The target is a Sel1 repeat family protein from Mortierellaceae, possibly one domain of a longer chain: MEWYLKAASQGCAAAQINIGVLYEQGHGVPQDYAQAADWYFRAARHGLVDAQHNIGVFFELGQGLPQDYSKAMEWYQKAAEKGHLGSRERLVALKEQGHGVRKDTKKQGILRRFFN
The binder is an antibody Fv, with a heavy chain (HC) and a light chain (LC), and it starts as: VH: EVQLQQSGPELVQPGASVKISCKTSGYNFTSYKIHWVKQSHGKSLEWIGGIDPKDGKTSYKQSFKDKATLTVDKSSSTAYMELNSLTSEDSAVYYCATDSFKYWGQGTLVTVSA VL: DILLTQSPAILSVSPGERVSFSCRASQSVVALLHWFQQRINGSPRLLIEYGEDLVSGIPSRFSGSGSGTDFTLTINSVESEDIADYYCQQSYKDPLTFGSGTKLEIK

Structure prediction before any mutation:
């Protein structure tokens, strides 16, 4: 913890996300999802793609942030545009569950023409 | 492009009701919640409530719970807000907006006159 | 309810000056604080999301900073078209709330 705080005070995004993970897991500090989210936002301000993904996860699950699938997909999209594969996978899964931009919700009746 | 077109201004008597429409276009209506916001003359913005067009679930600021009723019509991609038992304190501009407040209607002026 | 206190109520500056708007939340909103511009007779216009994310199409002279309880909107070099009221808004907890606003005037 102490070494990460020193690096984070110097603007190190990798240290900032690691502090976020420690708060998320409660390792060396009491678990605090709101604090974890705050550190992930600090890291995301430096463009760290993994922090953008973690913010998406927090919106999806409602951990430290209010649960919101639309917000989760927005943050996953930011990370996916920068090549984050896990975020792309979450976007696909959420679209298949009917979140975000409307997909073919009458799949059983219409899907037979889907990709042809 | 996303557009929210609200119904025109209303001049009404105290005690009456008014129903404001918010017709949306340029996106999938069920993708975003619709929020309603009040702005009295010269005052800040005040959130009234929101409605999820997917299932019709609503949330309201407590002070508006007995004043406002939010509904949607999926077939016309239109959200509605009904204000009841109007008083002069209800005179304001009322806005609809999408989730995250990225897109706003043009506002509907409601004037309650004696 | 989360109270958003904006200060000052009125900012009066010359064209080209740097101006900053303050918003203080009564409790932490993490980064879920957003900034709006409202010109006379206009609808609110979203400028900044999540404390510092510039919305597409907004001029780069606008920037935001802060997290938790203290947030700042900055216009690096004010232009005459920036005459408006400016509001902060939090989306961390219902009821959603807006600040009282800061009016920007050009001398």

Residues are numbered sequentially along each chain. The complexes are computed models, and every effect on binding given here is likewise a structure model's prediction, not a laboratory result.

The site on the target combines helices with two loops. The LC faces a greasy patch: target Ala34, Ala37, Phe41, Phe59, Leu65 and Trp75, with Arg45 and Lys78 at its edge. The HC faces the loop from Gly98 to Lys103, along with target Lys71 and Glu74. In the starting model, HC Lys102 forms a salt bridge with target Glu74, and LC Glu52 forms one with target Arg45. In each trial, mutations are made to the best design so far, called the parent.

What verdict would you give HC K54F and D99N with LC V30I for binding the target? In the parent, HC Lys54 hydrogen-bonds to the backbone of target Gly98, HC Asp99 sits near the like-charged target Asp68, and LC Val30 packs against target Ala37, Asp38, Phe41 and Leu65. Neutral; predicted binding is flat, and the parent stays. HC Phe54 now packs on target Arg102, HC Asn99 has no steady contact, and LC Ile30 keeps a similar greasy footing that includes target Ala34. Gains and losses may cancel, but the trial cannot separate them.

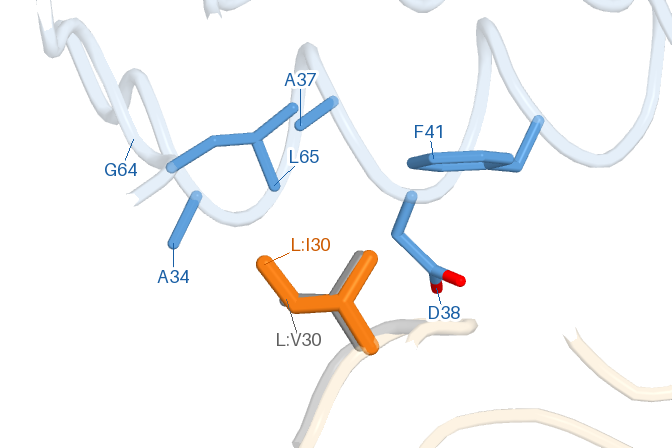
LC V30I with target Ala34, Ala37, Asp38, Phe41, Gly64 and Leu65; the old side chain is gray, the new one orange and the target's residues blue. Here and below, any dashes link polar atoms that lie close in one sampled model; only those that persist from model to model count as bonds in the text.

Would you predict weaker or stronger binding than the parent's for the variant with LC V30P, L32S and Y92H? LC Val30 and Leu32 both pack into the greasy patch, Leu32 against target Phe41, Phe59, Leu65 and Pro66, while LC Tyr92 only grazes the surface. Much weaker, the model predicts, so the parent is kept. No reliable placement emerges, so the new contacts cannot be read. Putting small, polar serine where leucine met aromatic rings may contribute, but the three mutations are not separated.

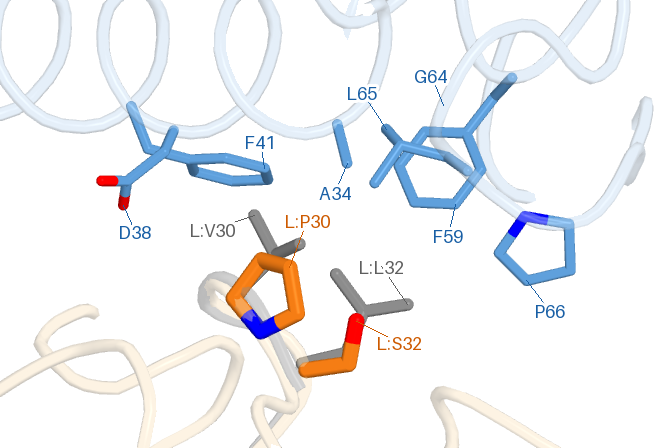
LC V30P and L32S, laid onto the earlier design's pose, with target Ala34, Asp38, Phe41, Phe59, Gly64, Leu65 and Pro66.

What would you expect HC Y32L to do to the strength of binding, if anything? HC Tyr32 has no steady contact with the target. Probably nothing: predicted binding is about equal, and the parent is unchanged. HC Leu32 has no steady contact either, which fits the flat result.

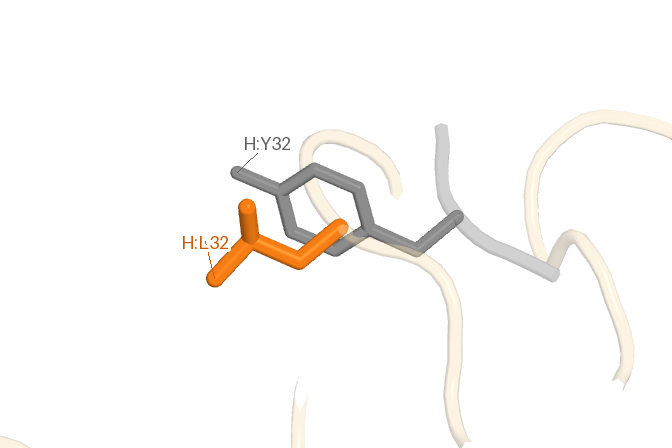
HC Y32L, where no target residue is close enough to be drawn.

What's the binding verdict on HC D99I and S100P with LC Y50L? HC Asp99 lies near target Asp68, HC Ser100 hydrogen-bonds to target Lys71, and LC Tyr50 packs on target Phe41, Phe59, Lys71 and Trp75. Unfavorable: much weaker binding is predicted, and the parent stays. The model gives no trustworthy pose to inspect. Proline's side chain cannot supply the hydrogen bond that serine made, and leucine lacks tyrosine's aromatic ring, but either loss, or the isoleucine, could matter most.

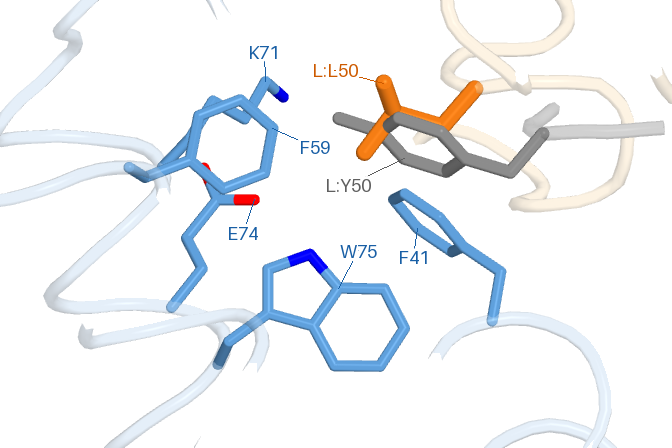
LC Y50L with target Phe41, Phe59, Lys71, Glu74 and Trp75.

What verdict would you give LC Y50G alone? The parent's tyrosine is the one just described, packing on target Phe41, Phe59, Lys71 and Trp75. Unfavourable; binding is predicted to go down, so the parent holds its place. The binder shifts on the target. LC Gly50 offers only a backbone hydrogen bond to target Arg45, while the bond from HC Ser100 to target Lys71 and the packing of LC Leu32 on target Phe41 disappear. Glycine has no side chain to fill the space, which probably explains the loss.

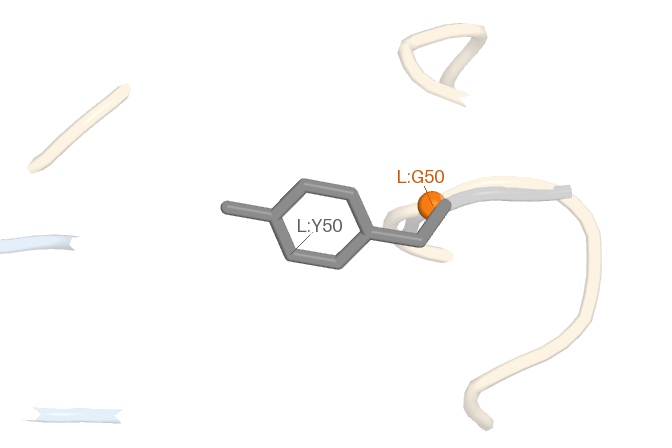
LC Y50G, with the old binder laid onto the new pose; no target residue is close enough to be drawn.

Would you predict weaker or stronger binding than the parent's for the variant with HC S31G and Y32L plus LC V30I? HC Ser31 hydrogen-bonds to the backbone of target Gly100, HC Tyr32 touches nothing steadily, and LC Val30 packs on target Ala37, Asp38, Phe41 and Leu65. Stronger, by the model's prediction, and this triple variant becomes the parent. HC Gly31 makes only slight contact, HC Leu32 now packs on target Val101, and LC Ile30 reaches target Ala34, Ala37, Asp38 and Phe41. Added greasy contact may help, though HC Y32L alone was flat, and no single mutation can claim the gain.

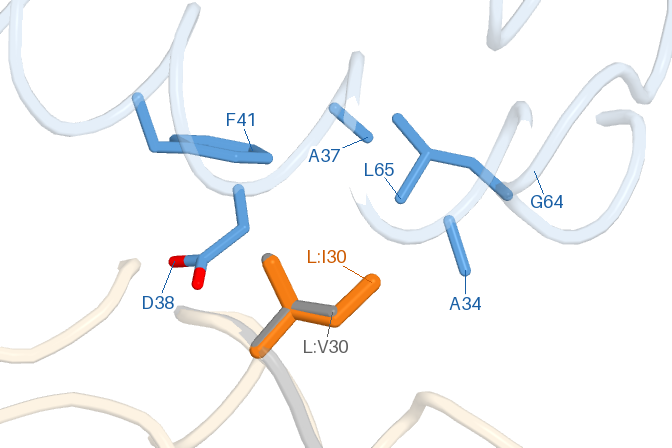
LC V30I, with the old binder laid onto the new pose, beside target Ala34, Ala37, Asp38, Phe41, Gly64 and Leu65.

What would you expect HC D99N and S100N with LC I30Y to do to binding strength? In this parent, HC Asp99 hydrogen-bonds to target Ser70 despite lying near target Asp68, HC Ser100 bonds to target Lys71, and LC Ile30 sits among target Ala34, Ala37, Asp38 and Phe41. Probably weaken it, and by a wide margin in the prediction; the parent remains. HC Asn100 bonds to target Asp68 instead, and LC Tyr30 bonds to target Asp32 and Gln35, but the pose moves. HC Lys54 loses its bond to the backbone of target Gly98, and LC Leu32 leaves target Phe41. The larger tyrosine may force the shift, but this trial alone cannot show it.

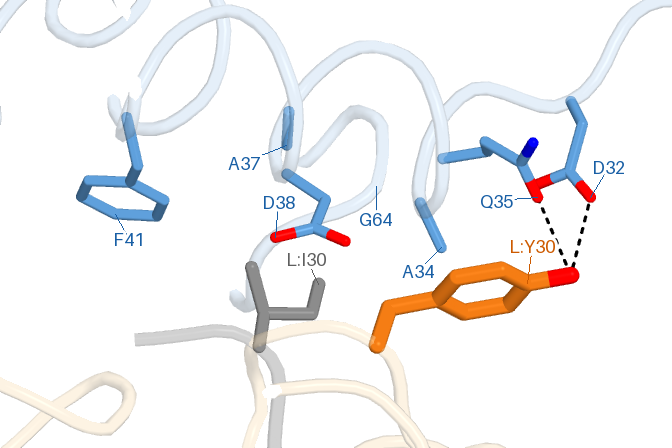
LC I30Y with target Asp32, Ala34, Gln35, Ala37, Asp38, Phe41 and Gly64.

What's the binding verdict on HC G31E and Y103I with LC L32D? HC Gly31 lightly touches target Ser70, Gly98 and Gly100, HC Tyr103 has no steady contact, and LC Leu32 packs on target Phe41, Phe59, Leu65 and Pro66. Unfavorable: far weaker binding is predicted, with no change of parent. The model settles on no dependable arrangement. A charged aspartate suits that greasy pocket poorly and is a plausible cause, though the other two mutations came with it.

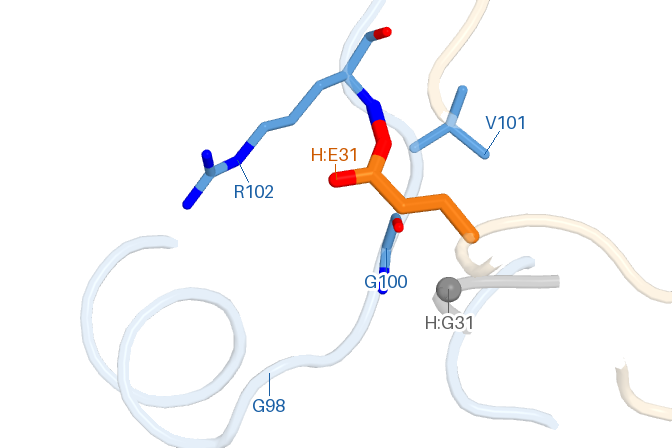
HC G31E with target Gly98, Gly100, Val101 and Arg102.

What verdict would you give HC L32T? HC Leu32 packs on target Val101. Neutral; predicted binding is flat, and the parent is retained. HC Thr32 still packs on target Val101 and adds a hydrogen bond to target Ser70, while HC Lys54 exchanges the backbone of target Gly98 for that of Gln97. Threonine is smaller and more polar, so its new bond may offset some lost greasy surface.

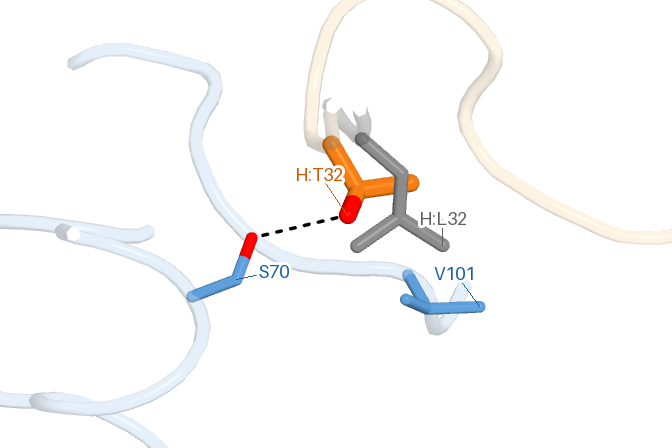
HC L32T with target Ser70 and Val101.

Would you predict weaker or stronger binding than the parent's for LC I30Y, now with no other mutation? LC Ile30 nestles against target Ala34, Ala37, Asp38 and Phe41. Much weaker, according to the prediction; the parent keeps isoleucine. LC Tyr30 hydrogen-bonds to target Asp32 and packs on target Ala34, Gln35 and Asp38, but the pose shifts again, and the HC loses bonds to target Val101 and Gly98. The likely reason is size: tyrosine appears too bulky to sit where isoleucine did.

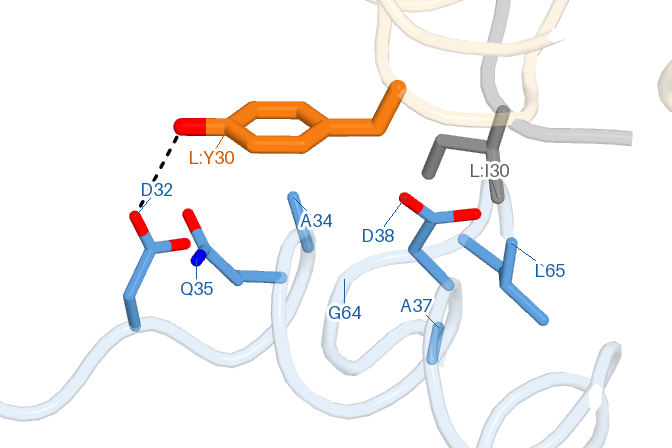
LC I30Y with target Asp32, Ala34, Gln35, Ala37, Asp38, Gly64 and Leu65.

What would you expect LC E52P to do to the strength of binding? LC Glu52 packs on target Arg45 and forms a salt bridge with it. Probably weaken it, the model suggests, so the parent stands. LC Pro52 still packs on target Arg45, but it carries no charge to pair with the arginine, which is the probable reason.

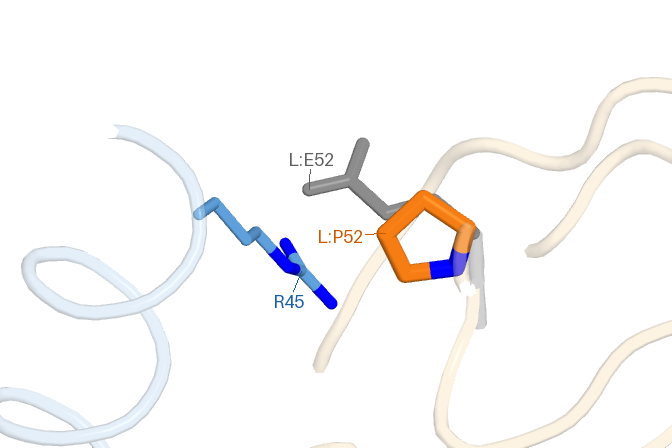
LC E52P with target Arg45.

What's the binding verdict on LC S91D? LC Ser91 makes only faint contact with target Pro66 and Lys71. Favorable: stronger binding is predicted, and the variant becomes the parent. LC Asp91 forms a salt bridge with target Lys71, so a negative charge facing a positive one is the likely source of the gain.

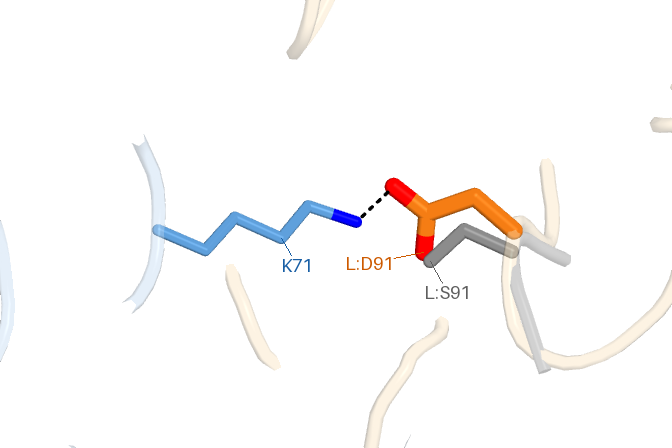
LC S91D with target Lys71.

What verdict would you give LC L32P? LC Leu32 packs on target Phe41, Phe59 and Pro66. Unfavourable; binding is predicted to drop sharply, and the parent is untouched. LC Pro32 hardly meets target Phe41 and Leu65, and new packing by LC Tyr92 on target Leu65 does not make up for it. Proline seems unable to replace leucine's greasy contact here.

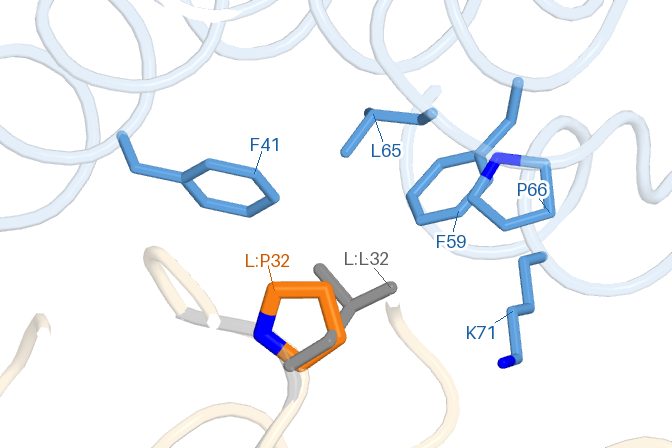
LC L32P with target Phe41, Phe59, Leu65, Pro66 and Lys71.

Would you predict weaker or stronger binding than the parent's for HC D99Y? HC Asp99 hydrogen-bonds to target Ser70 but lies close to target Asp68, another negative charge. Stronger, in the model's estimate, and tyrosine enters the parent. HC Tyr99 hydrogen-bonds to target Glu74 and packs on it and on target Val101, while HC Asn28, Leu32 and Lys54 gain contacts with the nearby loop. Removing a like charge and adding a large aromatic surface probably both help.

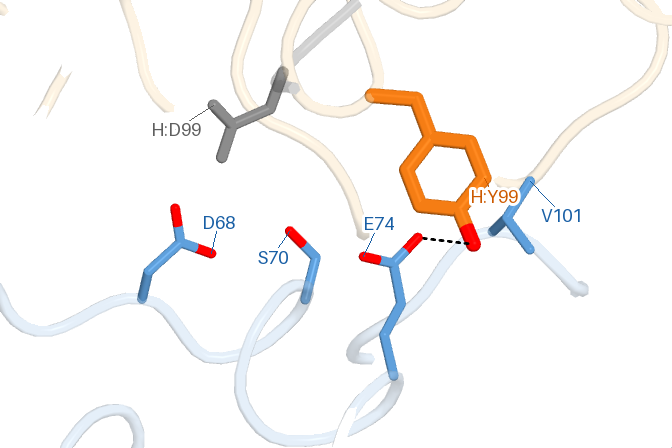
HC D99Y with target Asp68, Ser70, Glu74 and Val101.

What would you expect LC D53H to do to the strength of binding? LC Asp53 now touches target Trp75 and Lys78 only lightly. Probably weaken it, on the model's reckoning; the parent keeps aspartate. LC His53 packs on target Trp75, so the contacts alone do not explain the loss. Giving up a negative charge near target Lys78 may be part of it.

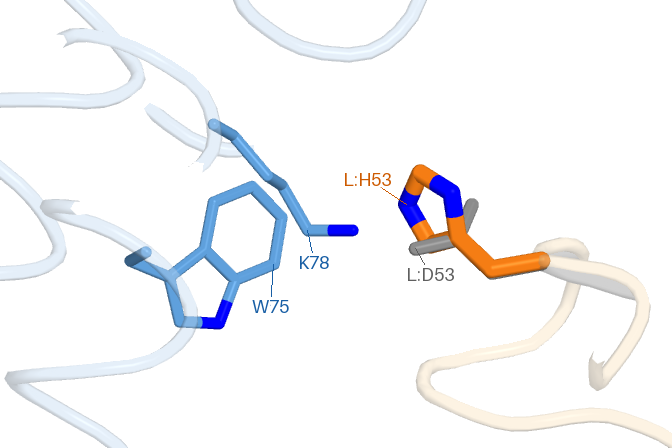
LC D53H with target Trp75 and Lys78.

What's the binding verdict on HC K102V? HC Lys102 forms a salt bridge with target Glu74. Unfavorable: weaker binding is predicted, and the parent stays as it was. HC Val102 has no steady contact, and HC Leu32 no longer packs on target Gly100. An uncharged valine cannot pair with the glutamate, which likely accounts for the drop.

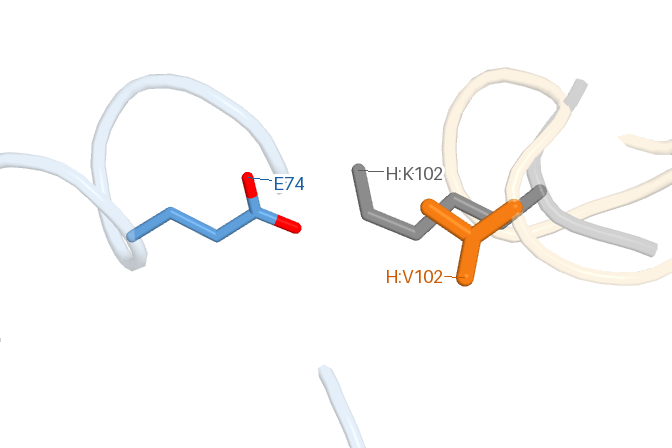
HC K102V with target Glu74.

The best design therefore carries HC S31G, Y32L and D99Y with LC V30I and S91D, and is predicted to bind far more strongly than the start: VH: EVQLQQSGPELVQPGASVKISCKTSGYNFTGLKIHWVKQSHGKSLEWIGGIDPKDGKTSYKQSFKDKATLTVDKSSSTAYMELNSLTSEDSAVYYCATYSFKYWGQGTLVTVSA VL: DILLTQSPAILSVSPGERVSFSCRASQSVIALLHWFQQRINGSPRLLIEYGEDLVSGIPSRFSGSGSGTDFTLTINSVESEDIADYYCQQDYKDPLTFGSGTKLEIK

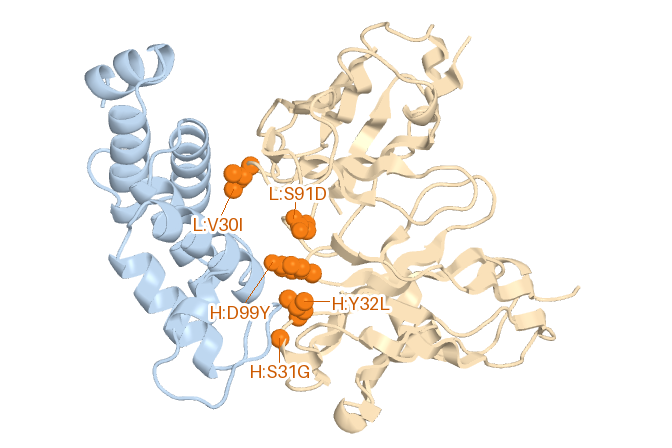
The whole final complex, target pale blue and binder pale orange, with the side chains that differ from the start as orange spheres.

What, then, does this target want from a binder? The predictions favor a greasy LC centre. LC position 32 calls for leucine: proline alone fails badly, and serine and aspartate fail in company. LC position 30 suits a mid-sized greasy side chain such as valine or isoleucine, not tyrosine. LC Tyr50 should keep its broad aromatic surface on target Phe41, Phe59 and Trp75.

Around that centre, charges should be matched. The predictions favor acids at LC 52 and LC 91, facing target Arg45 and Lys71, and a lysine at HC 102, facing target Glu74. Aspartate at LC 53 is also favored over histidine, for less certain reasons. At HC 99, tyrosine is preferred to aspartate; asparagine and isoleucine were tried there only in company.

The loop from target Gly98 to Lys103 is held largely by HC Asn28, Lys54 and Leu32. HC position 32 is tolerant, since threonine does about as well as leucine. HC Lys54 reaches the loop's backbone, but its own worth is unproven, as K54F came with other mutations and was flat. Glycine at HC 31 belongs to a winning combination and glutamate to a losing one, so neither can be judged alone. Above all, the predictions favor avoiding polar or charged side chains in the greasy centre, bulk at LC 30, and the loss of a paired charge at its rim.